User: What surface of the KTSC domain-containing protein does this antibody Fv cover?

Target: MMKLSPVISKKLVAVGYNPFSMILRIQLKNGMYDFFNVPESVYTGLLNAHSKSYYHNTYIKNSYRYTKI

Starting Fv: VH: QVQLVQSGAEVKKPGASVKVSCKAFGYTSTDYVIHWVRQAPGQGLEWVGWINLRNGNTNYAQKFQGRVTMTRDTSISTAYMELSRLRSDDTAVYYCARYDPAKGAFDIWGQGTMVTVSS VL: DIQMTQSPSSVSASVGDRVTIACRASESISNHLNWYQQRPGKAPQLLIYAATKLQSGVPSRFSGSGSGTDFTLTINSLQPEDFATYYCQQIYDWPTTFGGGTKLEIK

Predicted complex (target, then binder):
Amino acid sequence: MMKLSPVISKKLVAVGYNPFSMILRIQLKNGMYDFFNVPESVYTGLLNAHSKSYYHNTYIKNSYRYTKI
Amino acid sequence: QVQLVQSGAEVKKPGASVKVSCKAFGYTSTDYVIHWVRQAPGQGLEWVGWINLRNGNTNYAQKFQGRVTMTRDTSISTAYMELSRLRSDDTAVYYCARYDPAKGAFDIWGQGTMVTVSS
Amino acid sequence: DIQMTQSPSSVSASVGDRVTIACRASESISNHLNWYQQRPGKAPQLLIYAATKLQSGVPSRFSGSGSGTDFTLTINSLQPEDFATYYCQQIYDWPTTFGGGTKLEIK
Repeated sequence: MMKLSPVISKKLVAVGYNPFSMILRIQLKNGMYDFFNVPESVYTGLLNAHSKSYYHNTYIKNSYRYTKI
Repeated sequence: QVQLVQSGAEVKKPGASVKVSCKAFGYTSTDYVIHWVRQAPGQGLEWVGWINLRNGNTNYAQKFQGRVTMTRDTSISTAYMELSRLRSDDTAVYYCARYDPAKGAFDIWGQGTMVTVSS
Repeated sequence: DIQMTQSPSSVSASVGDRVTIACRASESISNHLNWYQQRPGKAPQLLIYAATKLQSGVPSRFSGSGSGTDFTLTINSLQPEDFATYYCQQIYDWPTTFGGGTKLEIK
């Protein structure tokens, strides 16, 4: 199943990605979310971002359909 | 080689609109978010908003919500900022800047576009 | 919003002097602090990112320090081209905000 890696961030707790389903899973402090049809380059961009909160806000939030899980 | 080039200075009357362009050179513009920052004469820097060049998503500072619209044309690697219902306190230099997510900083700035709003 | 307070608002110094500029955040921003240099009539340029890291091409006489709420930009041995206005910026929380600037003038 999808493994989540912990991250250091104001808003994000952990992230995981499945390249076959293209699902990005983000554990936020207020809940866990699956984002759909996310390219792997967006996932690696999130991991390498200096501010993961800004990356999430600018590249992920409102860019992909999602479900709170 | 990497640079942002903005459109030329504008003089406008109160109530008009202005549209400033910002063209990217030397890098893949759809990989980055463009921020807009303005500076009134003799004043500091004020953030206006951002646009994601890949998908066109935007976010605006609350002060400008309802008056600013940011768009892009990916075929010419260009971002636009339009500010409507201009008033004299909108007189400022408007900069575009590239946000580099690895640095967490605005690493490339346009040369600025002076917008003067006078009656 | 996170407020950024710079001090002093201006400083007069001579070539060769060592100058420090302070920036204080209204809440902890970890190391999400940038410094920009703006020469008269020019766009800002990135000087330091992540509180301490020099942007490519920036001379080593520039250094940044601090974490949390208190940050410092230091210029060792001022050169004529260093007379400019300096801005700090937090990029920790939405929206990004700038300090009021510090104008560095030749004595």

Reply: It covers a helical stretch bearing target Y54, Y55, T58 and Y59, along with loops around target K10, H50 and S63. Numbering runs sequentially along each chain, without an antibody scheme. All structures here are computed, and every outcome is a prediction drawn from them, not a measurement.

User: What does heavy P101->A do?

Reply: This CDR-H3 proline rests against target Y55 and Y59 and shares a backbone hydrogen bond with target H50. The variant is predicted to be about level, so the start remains the incumbent, the best design so far. Alanine loses the Y59 contact but keeps the others, which may be the ones that matter.

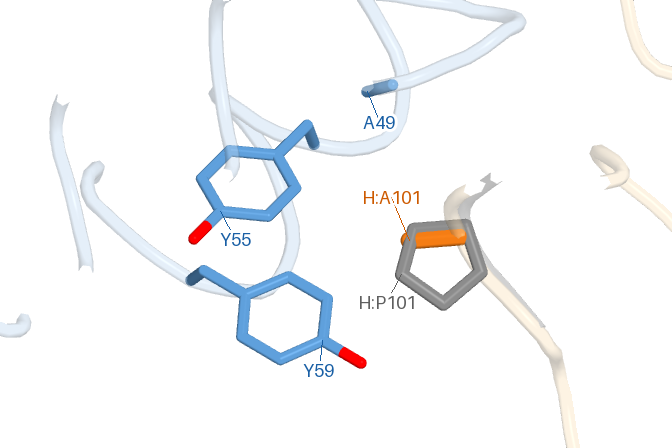
Heavy P101->A near target Y55 and Y59, with the old side chain gray, the new one orange and target residues blue. Each close-up shows one of several predicted models, with close polar atoms joined by dashes; the discussion ignores those that don't recur across predictions.

User: And heavy V33->Y?

Reply: The valine, in CDR-H1, lies against target Y59. Tyrosine is expected to hurt. The variant has no reliable modelled pose, so crowding by the larger ring is only a guess.

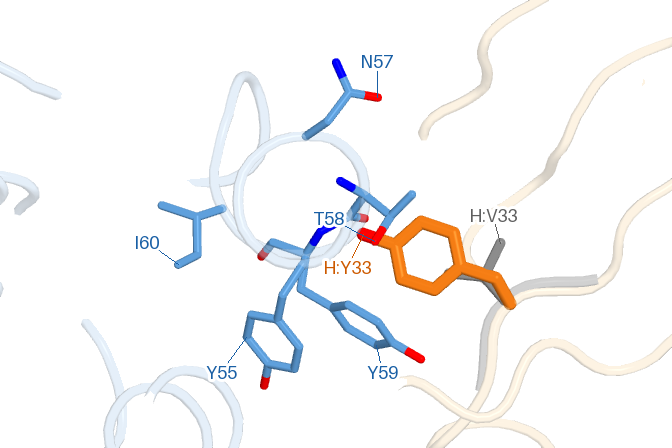
Heavy V33->Y laid onto the earlier design's pose, near target Y55, T58 and Y59.

User: What about light D93->V?

Reply: This CDR-L3 aspartate forms salt bridges with target K10 and K11, and its backbone hydrogen-bonds to target Y54. Valine comes out behind in the prediction. Its placement is uncertain, but removing a negative charge beside lysines is a plausible cost.

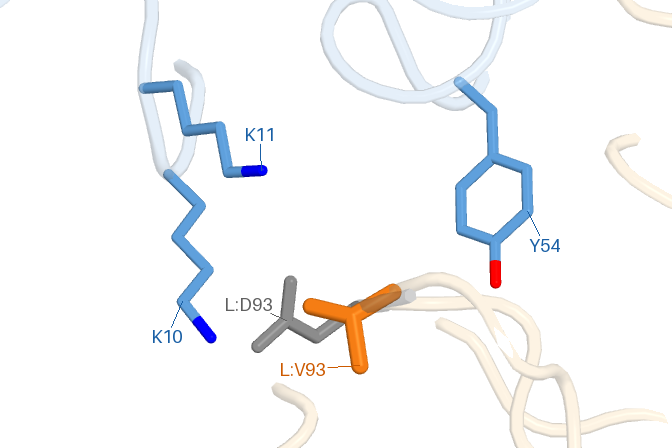
Light D93->V laid onto the earlier design's pose, near target K10, K11 and Y54.

User: How do heavy N52->L and light I91->L fare together?

Reply: Heavy N52, in CDR-H2, hydrogen-bonds to the backbone of target T58, while light I91, in CDR-L3, touches target Y54. The pair is expected to help greatly, and this variant becomes the incumbent.

Heavy L52 now meets target Y59, and light L91 stays on target Y54. Heavy R54 gains a hydrogen bond to the target Y59 backbone, and heavy Y99 settles against both tyrosines. Some links disappear: heavy W50 to target N57, light E27 to target K10, and light D93 to target Y54. Better nonpolar cover of the tyrosines probably outweighs these losses, though neither substitution can be credited alone.

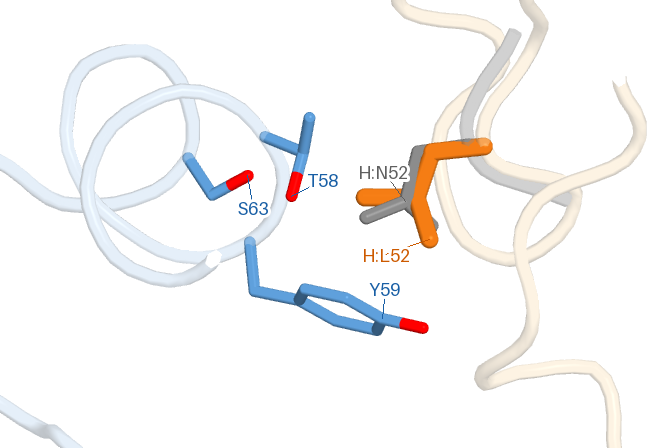
Heavy N52->L with target T58, Y59 and S63.

User: On that background, what about heavy V33->T?

Reply: The valine still contacts target Y59. Threonine falls behind in the prediction. It keeps that contact and adds a hydrogen bond from its backbone, but heavy D31 loses its packing on Y59. Together with the tyrosine result, this suggests a preference for something small and nonpolar.

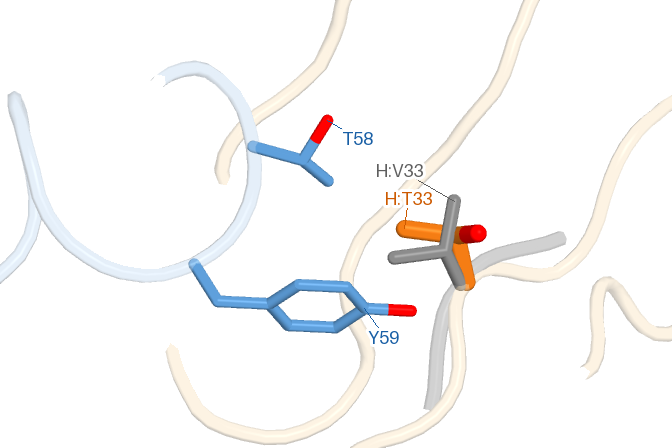
Heavy V33->T beside target T58 and Y59.

User: What happens with heavy N55->V plus light Y92->F?

Reply: Heavy N55, in CDR-H2, hydrogen-bonds to target S63, and light Y92, in CDR-L3, lies along target K10. The prediction puts this variant far behind. Phenylalanine stays on K10, but valine touches S63 without bonding. Heavy R54 also loses its bond to target Y59, although heavy N57 gains packing on target N62. The lost hydrogen bonds are a likely cause, but the two substitutions cannot be separated.

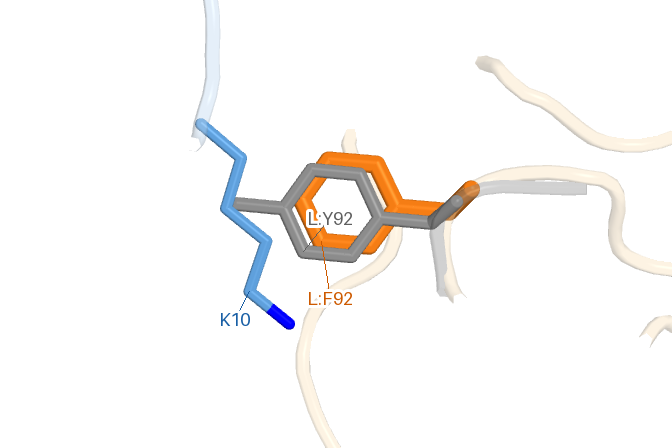
Light Y92->F beside target K10.

User: And heavy A102->T with light N31->S?

Reply: Heavy A102, in CDR-H3, only grazes target N48, A49 and H50, while light N31, in CDR-L1, hydrogen-bonds to H50. The combination is expected to hurt. Threonine brushes N48 and H50, and serine bonds to H50 through its own backbone. Serine may be too short to stand in for asparagine, though either substitution could be responsible.

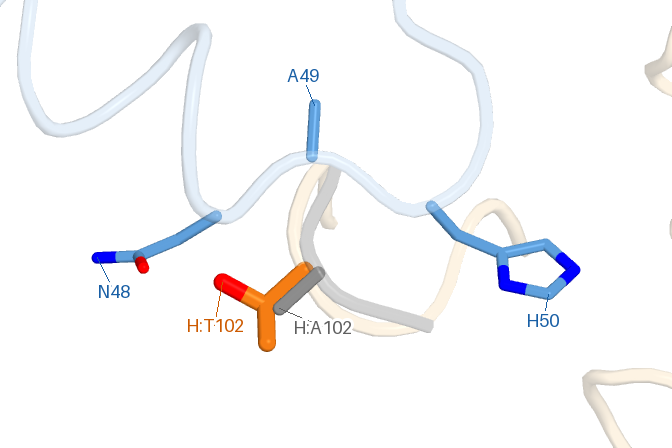
Heavy A102->T near target N48, A49 and H50.

User: What does heavy Y99->P do?

Reply: This CDR-H3 tyrosine touches target Y54 and Y59. The prediction is roughly a tie, and the incumbent stays. Proline keeps only the Y54 contact, while light E27 regains its salt bridge with target K10, perhaps offsetting the loss.

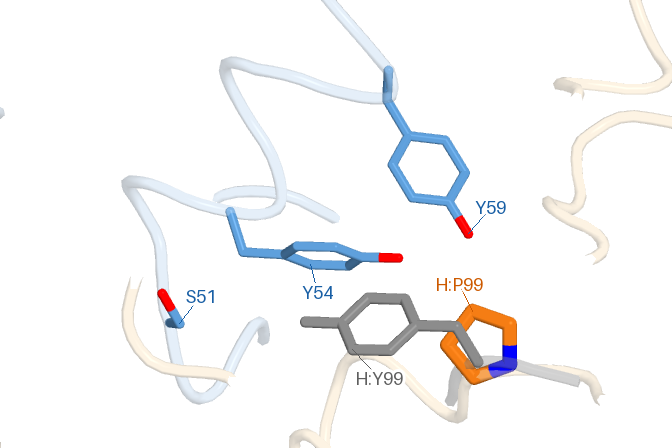
Heavy Y99->P with target S51, Y54 and Y59.

User: How about heavy W50->S?

Reply: The CDR-H2 tryptophan leans on target T58. Serine comes out behind in the prediction. It makes no lasting target contact. Heavy V33 reaches T58 and light E27 pairs with target K10, but these apparently cannot replace the broad ring.

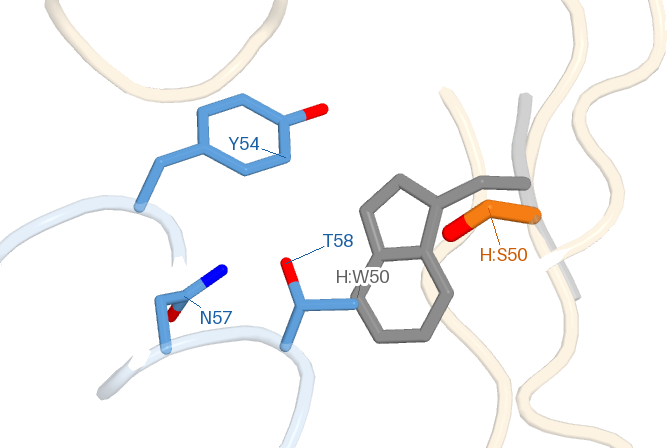
Heavy W50->S near target Y54, N57 and T58.

User: And heavy R54->Y?

Reply: This CDR-H2 arginine hydrogen-bonds to the backbone of target Y59. The substitution is expected to hurt. Tyrosine finds no stable partner, and heavy D31 slips off Y59, though light E27 bridges to target K10. A rigid ring probably cannot reproduce arginine's long, flexible reach to the backbone.

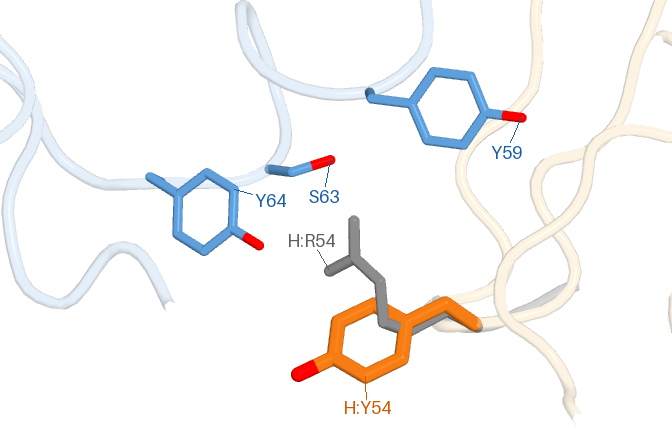
Heavy R54->Y near target Y59, S63 and Y64.

User: What about heavy D31->L?

Reply: The aspartate, in CDR-H1, sits against target Y59. Leucine lands behind the incumbent in the prediction. Its backbone bonds to Y59, but the packing is gone, as is the bond from heavy R54 to Y59. The cost may come partly from disturbing that arginine.

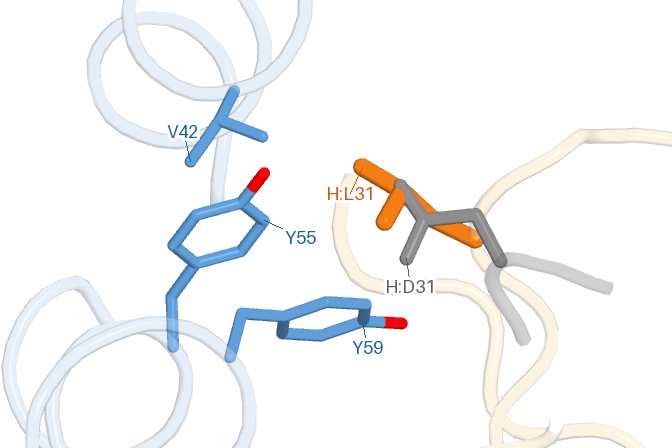
Heavy D31->L with target V42, Y55 and Y59.

User: How does light H32->V fare?

Reply: This CDR-L1 histidine hydrogen-bonds to target H50 and nestles against both it and target S51. Valine is expected to hurt. It retains only the packing on H50, and heavy R54 loses its bond to target Y59. New links from the light L91 backbone to S51 and from light E27 to target K10 seem insufficient to replace the polar ring.

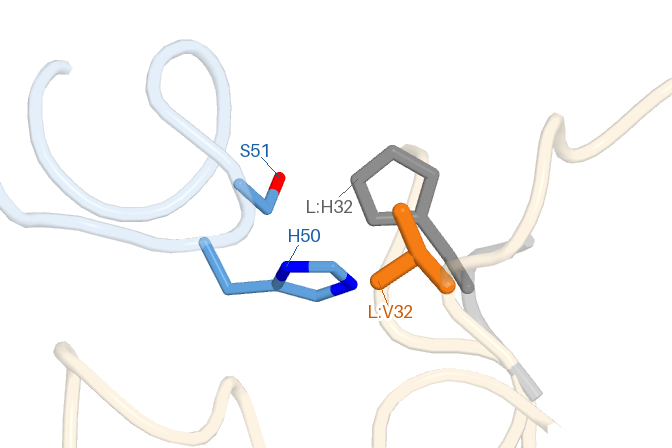
Light H32->V beside target H50 and S51.

User: And heavy Y32->V?

Reply: This CDR-H1 tyrosine makes only glancing contact with target Y59. Valine comes out ahead in the prediction and joins the two leucines in the incumbent. It has no persistent contact with the target, so the contacts do not explain the gain.

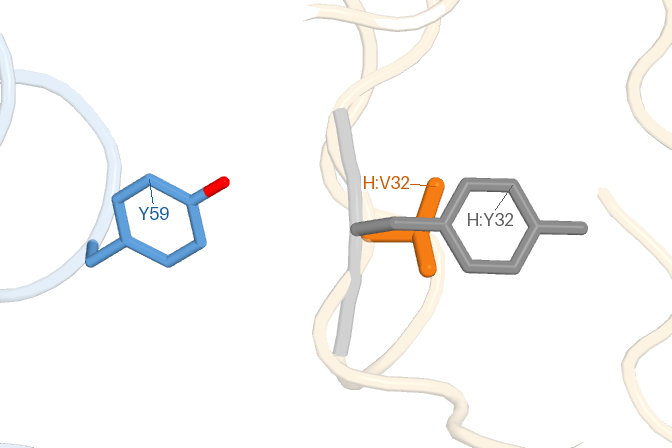
Heavy Y32->V near target Y59.

User: What does light N31->Q do?

Reply: The asparagine hydrogen-bonds to target H50. Lengthening it to glutamine is expected to hurt. The new side chain merely skims H50, suggesting that the amide must sit at asparagine's distance, which also fits the variant containing serine.

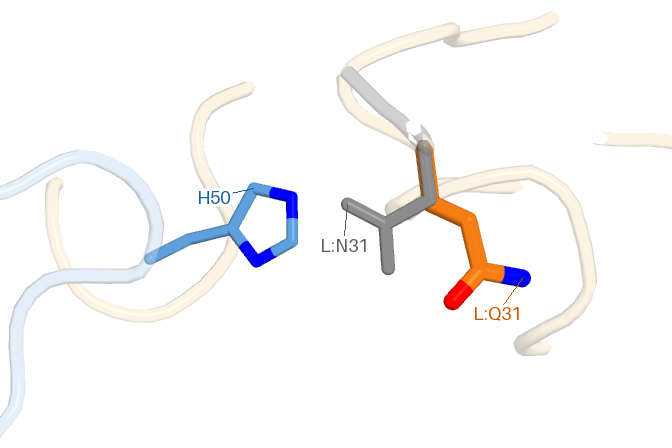
Light N31->Q beside target H50.

User: How about heavy R54->K?

Reply: In this incumbent, the arginine hydrogen-bonds to target Y64 as well as the target Y59 backbone. The prediction places lysine behind. It makes neither bond and scarcely reaches Y64. Heavy D31 trades its packing on Y59 for a backbone bond, and light A50 meets target H50. Since tyrosine also falls short, arginine's branched hydrogen-bonding tip appears to matter beyond bulk or charge.

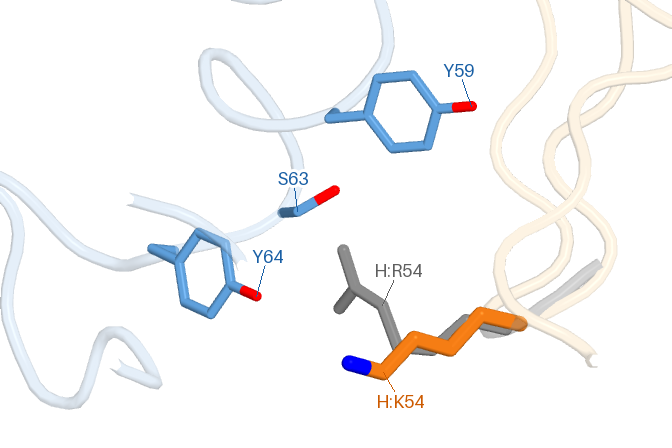
Heavy R54->K near target Y59, S63 and Y64.

User: And light W94->D?

Reply: This CDR-L3 tryptophan, on target Y54 in the starting design, rests against target N57 in the incumbent. Aspartate is expected to help and is carried forward. It both touches and hydrogen-bonds to target Y54, while the light T96 backbone gives up its bond there and light A50 gains contact with target H50. A small acceptor plausibly suits the tyrosine's hydroxyl better than a bulky ring does.

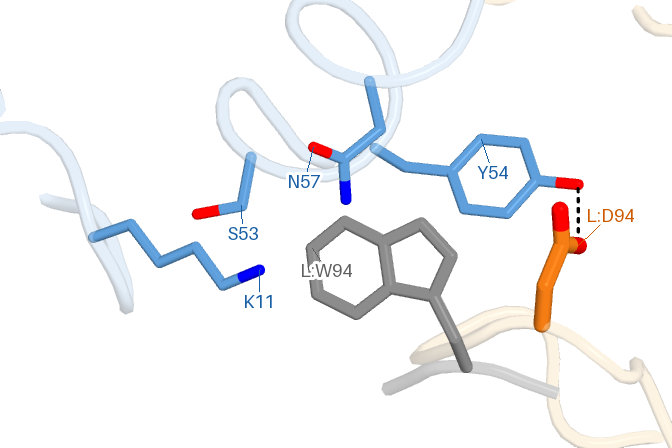
Light W94->D with target K11, S53, Y54 and N57.

User: Which design is best overall?

Reply: The one carrying heavy Y32->V, heavy N52->L, light I91->L and light W94->D. It comes out far ahead of the start in the prediction, with a confidently modelled interface.

Its sequence: VH: QVQLVQSGAEVKKPGASVKVSCKAFGYTSTDVVIHWVRQAPGQGLEWVGWILLRNGNTNYAQKFQGRVTMTRDTSISTAYMELSRLRSDDTAVYYCARYDPAKGAFDIWGQGTMVTVSS VL: DIQMTQSPSSVSASVGDRVTIACRASESISNHLNWYQQRPGKAPQLLIYAATKLQSGVPSRFSGSGSGTDFTLTINSLQPEDFATYYCQQLYDDPTTFGGGTKLEIK

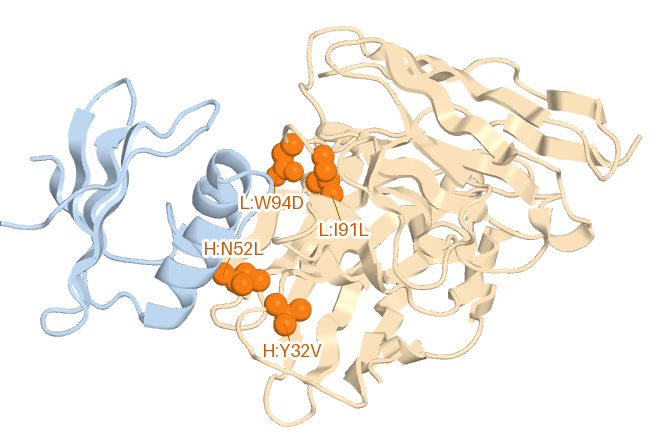
The whole final complex, with the target pale blue, the binder pale orange and side chains that differ from the start as orange spheres.

User: What does this target want from a binder?

Reply: The predictions favor nonpolar cover for the helix: small heavy V33 and aliphatic heavy L52 on target Y59, broad heavy W50 on target T58, and light L91 on target Y54, with the leucines supported only as a pair.

Around that core they favor polar groups with suitable reach. Heavy R54 bonds to target Y59 and Y64, heavy N55 and N57 to target S63, and light N31 and H32 to target H50. Acidic light D93 pairs with target K10, and light D94 bonds to target Y54.

Heavy 99 tolerates proline and heavy 101 alanine, while heavy 32 does better as valine for unclear reasons. The predictions argue against bulk or polarity at heavy 33, shrinking heavy W50 to serine, and making heavy D31, light H32 or light D93 aliphatic. They also disfavor close substitutes that drop a hydrogen bond, such as lysine at heavy 54 or glutamine at light 31.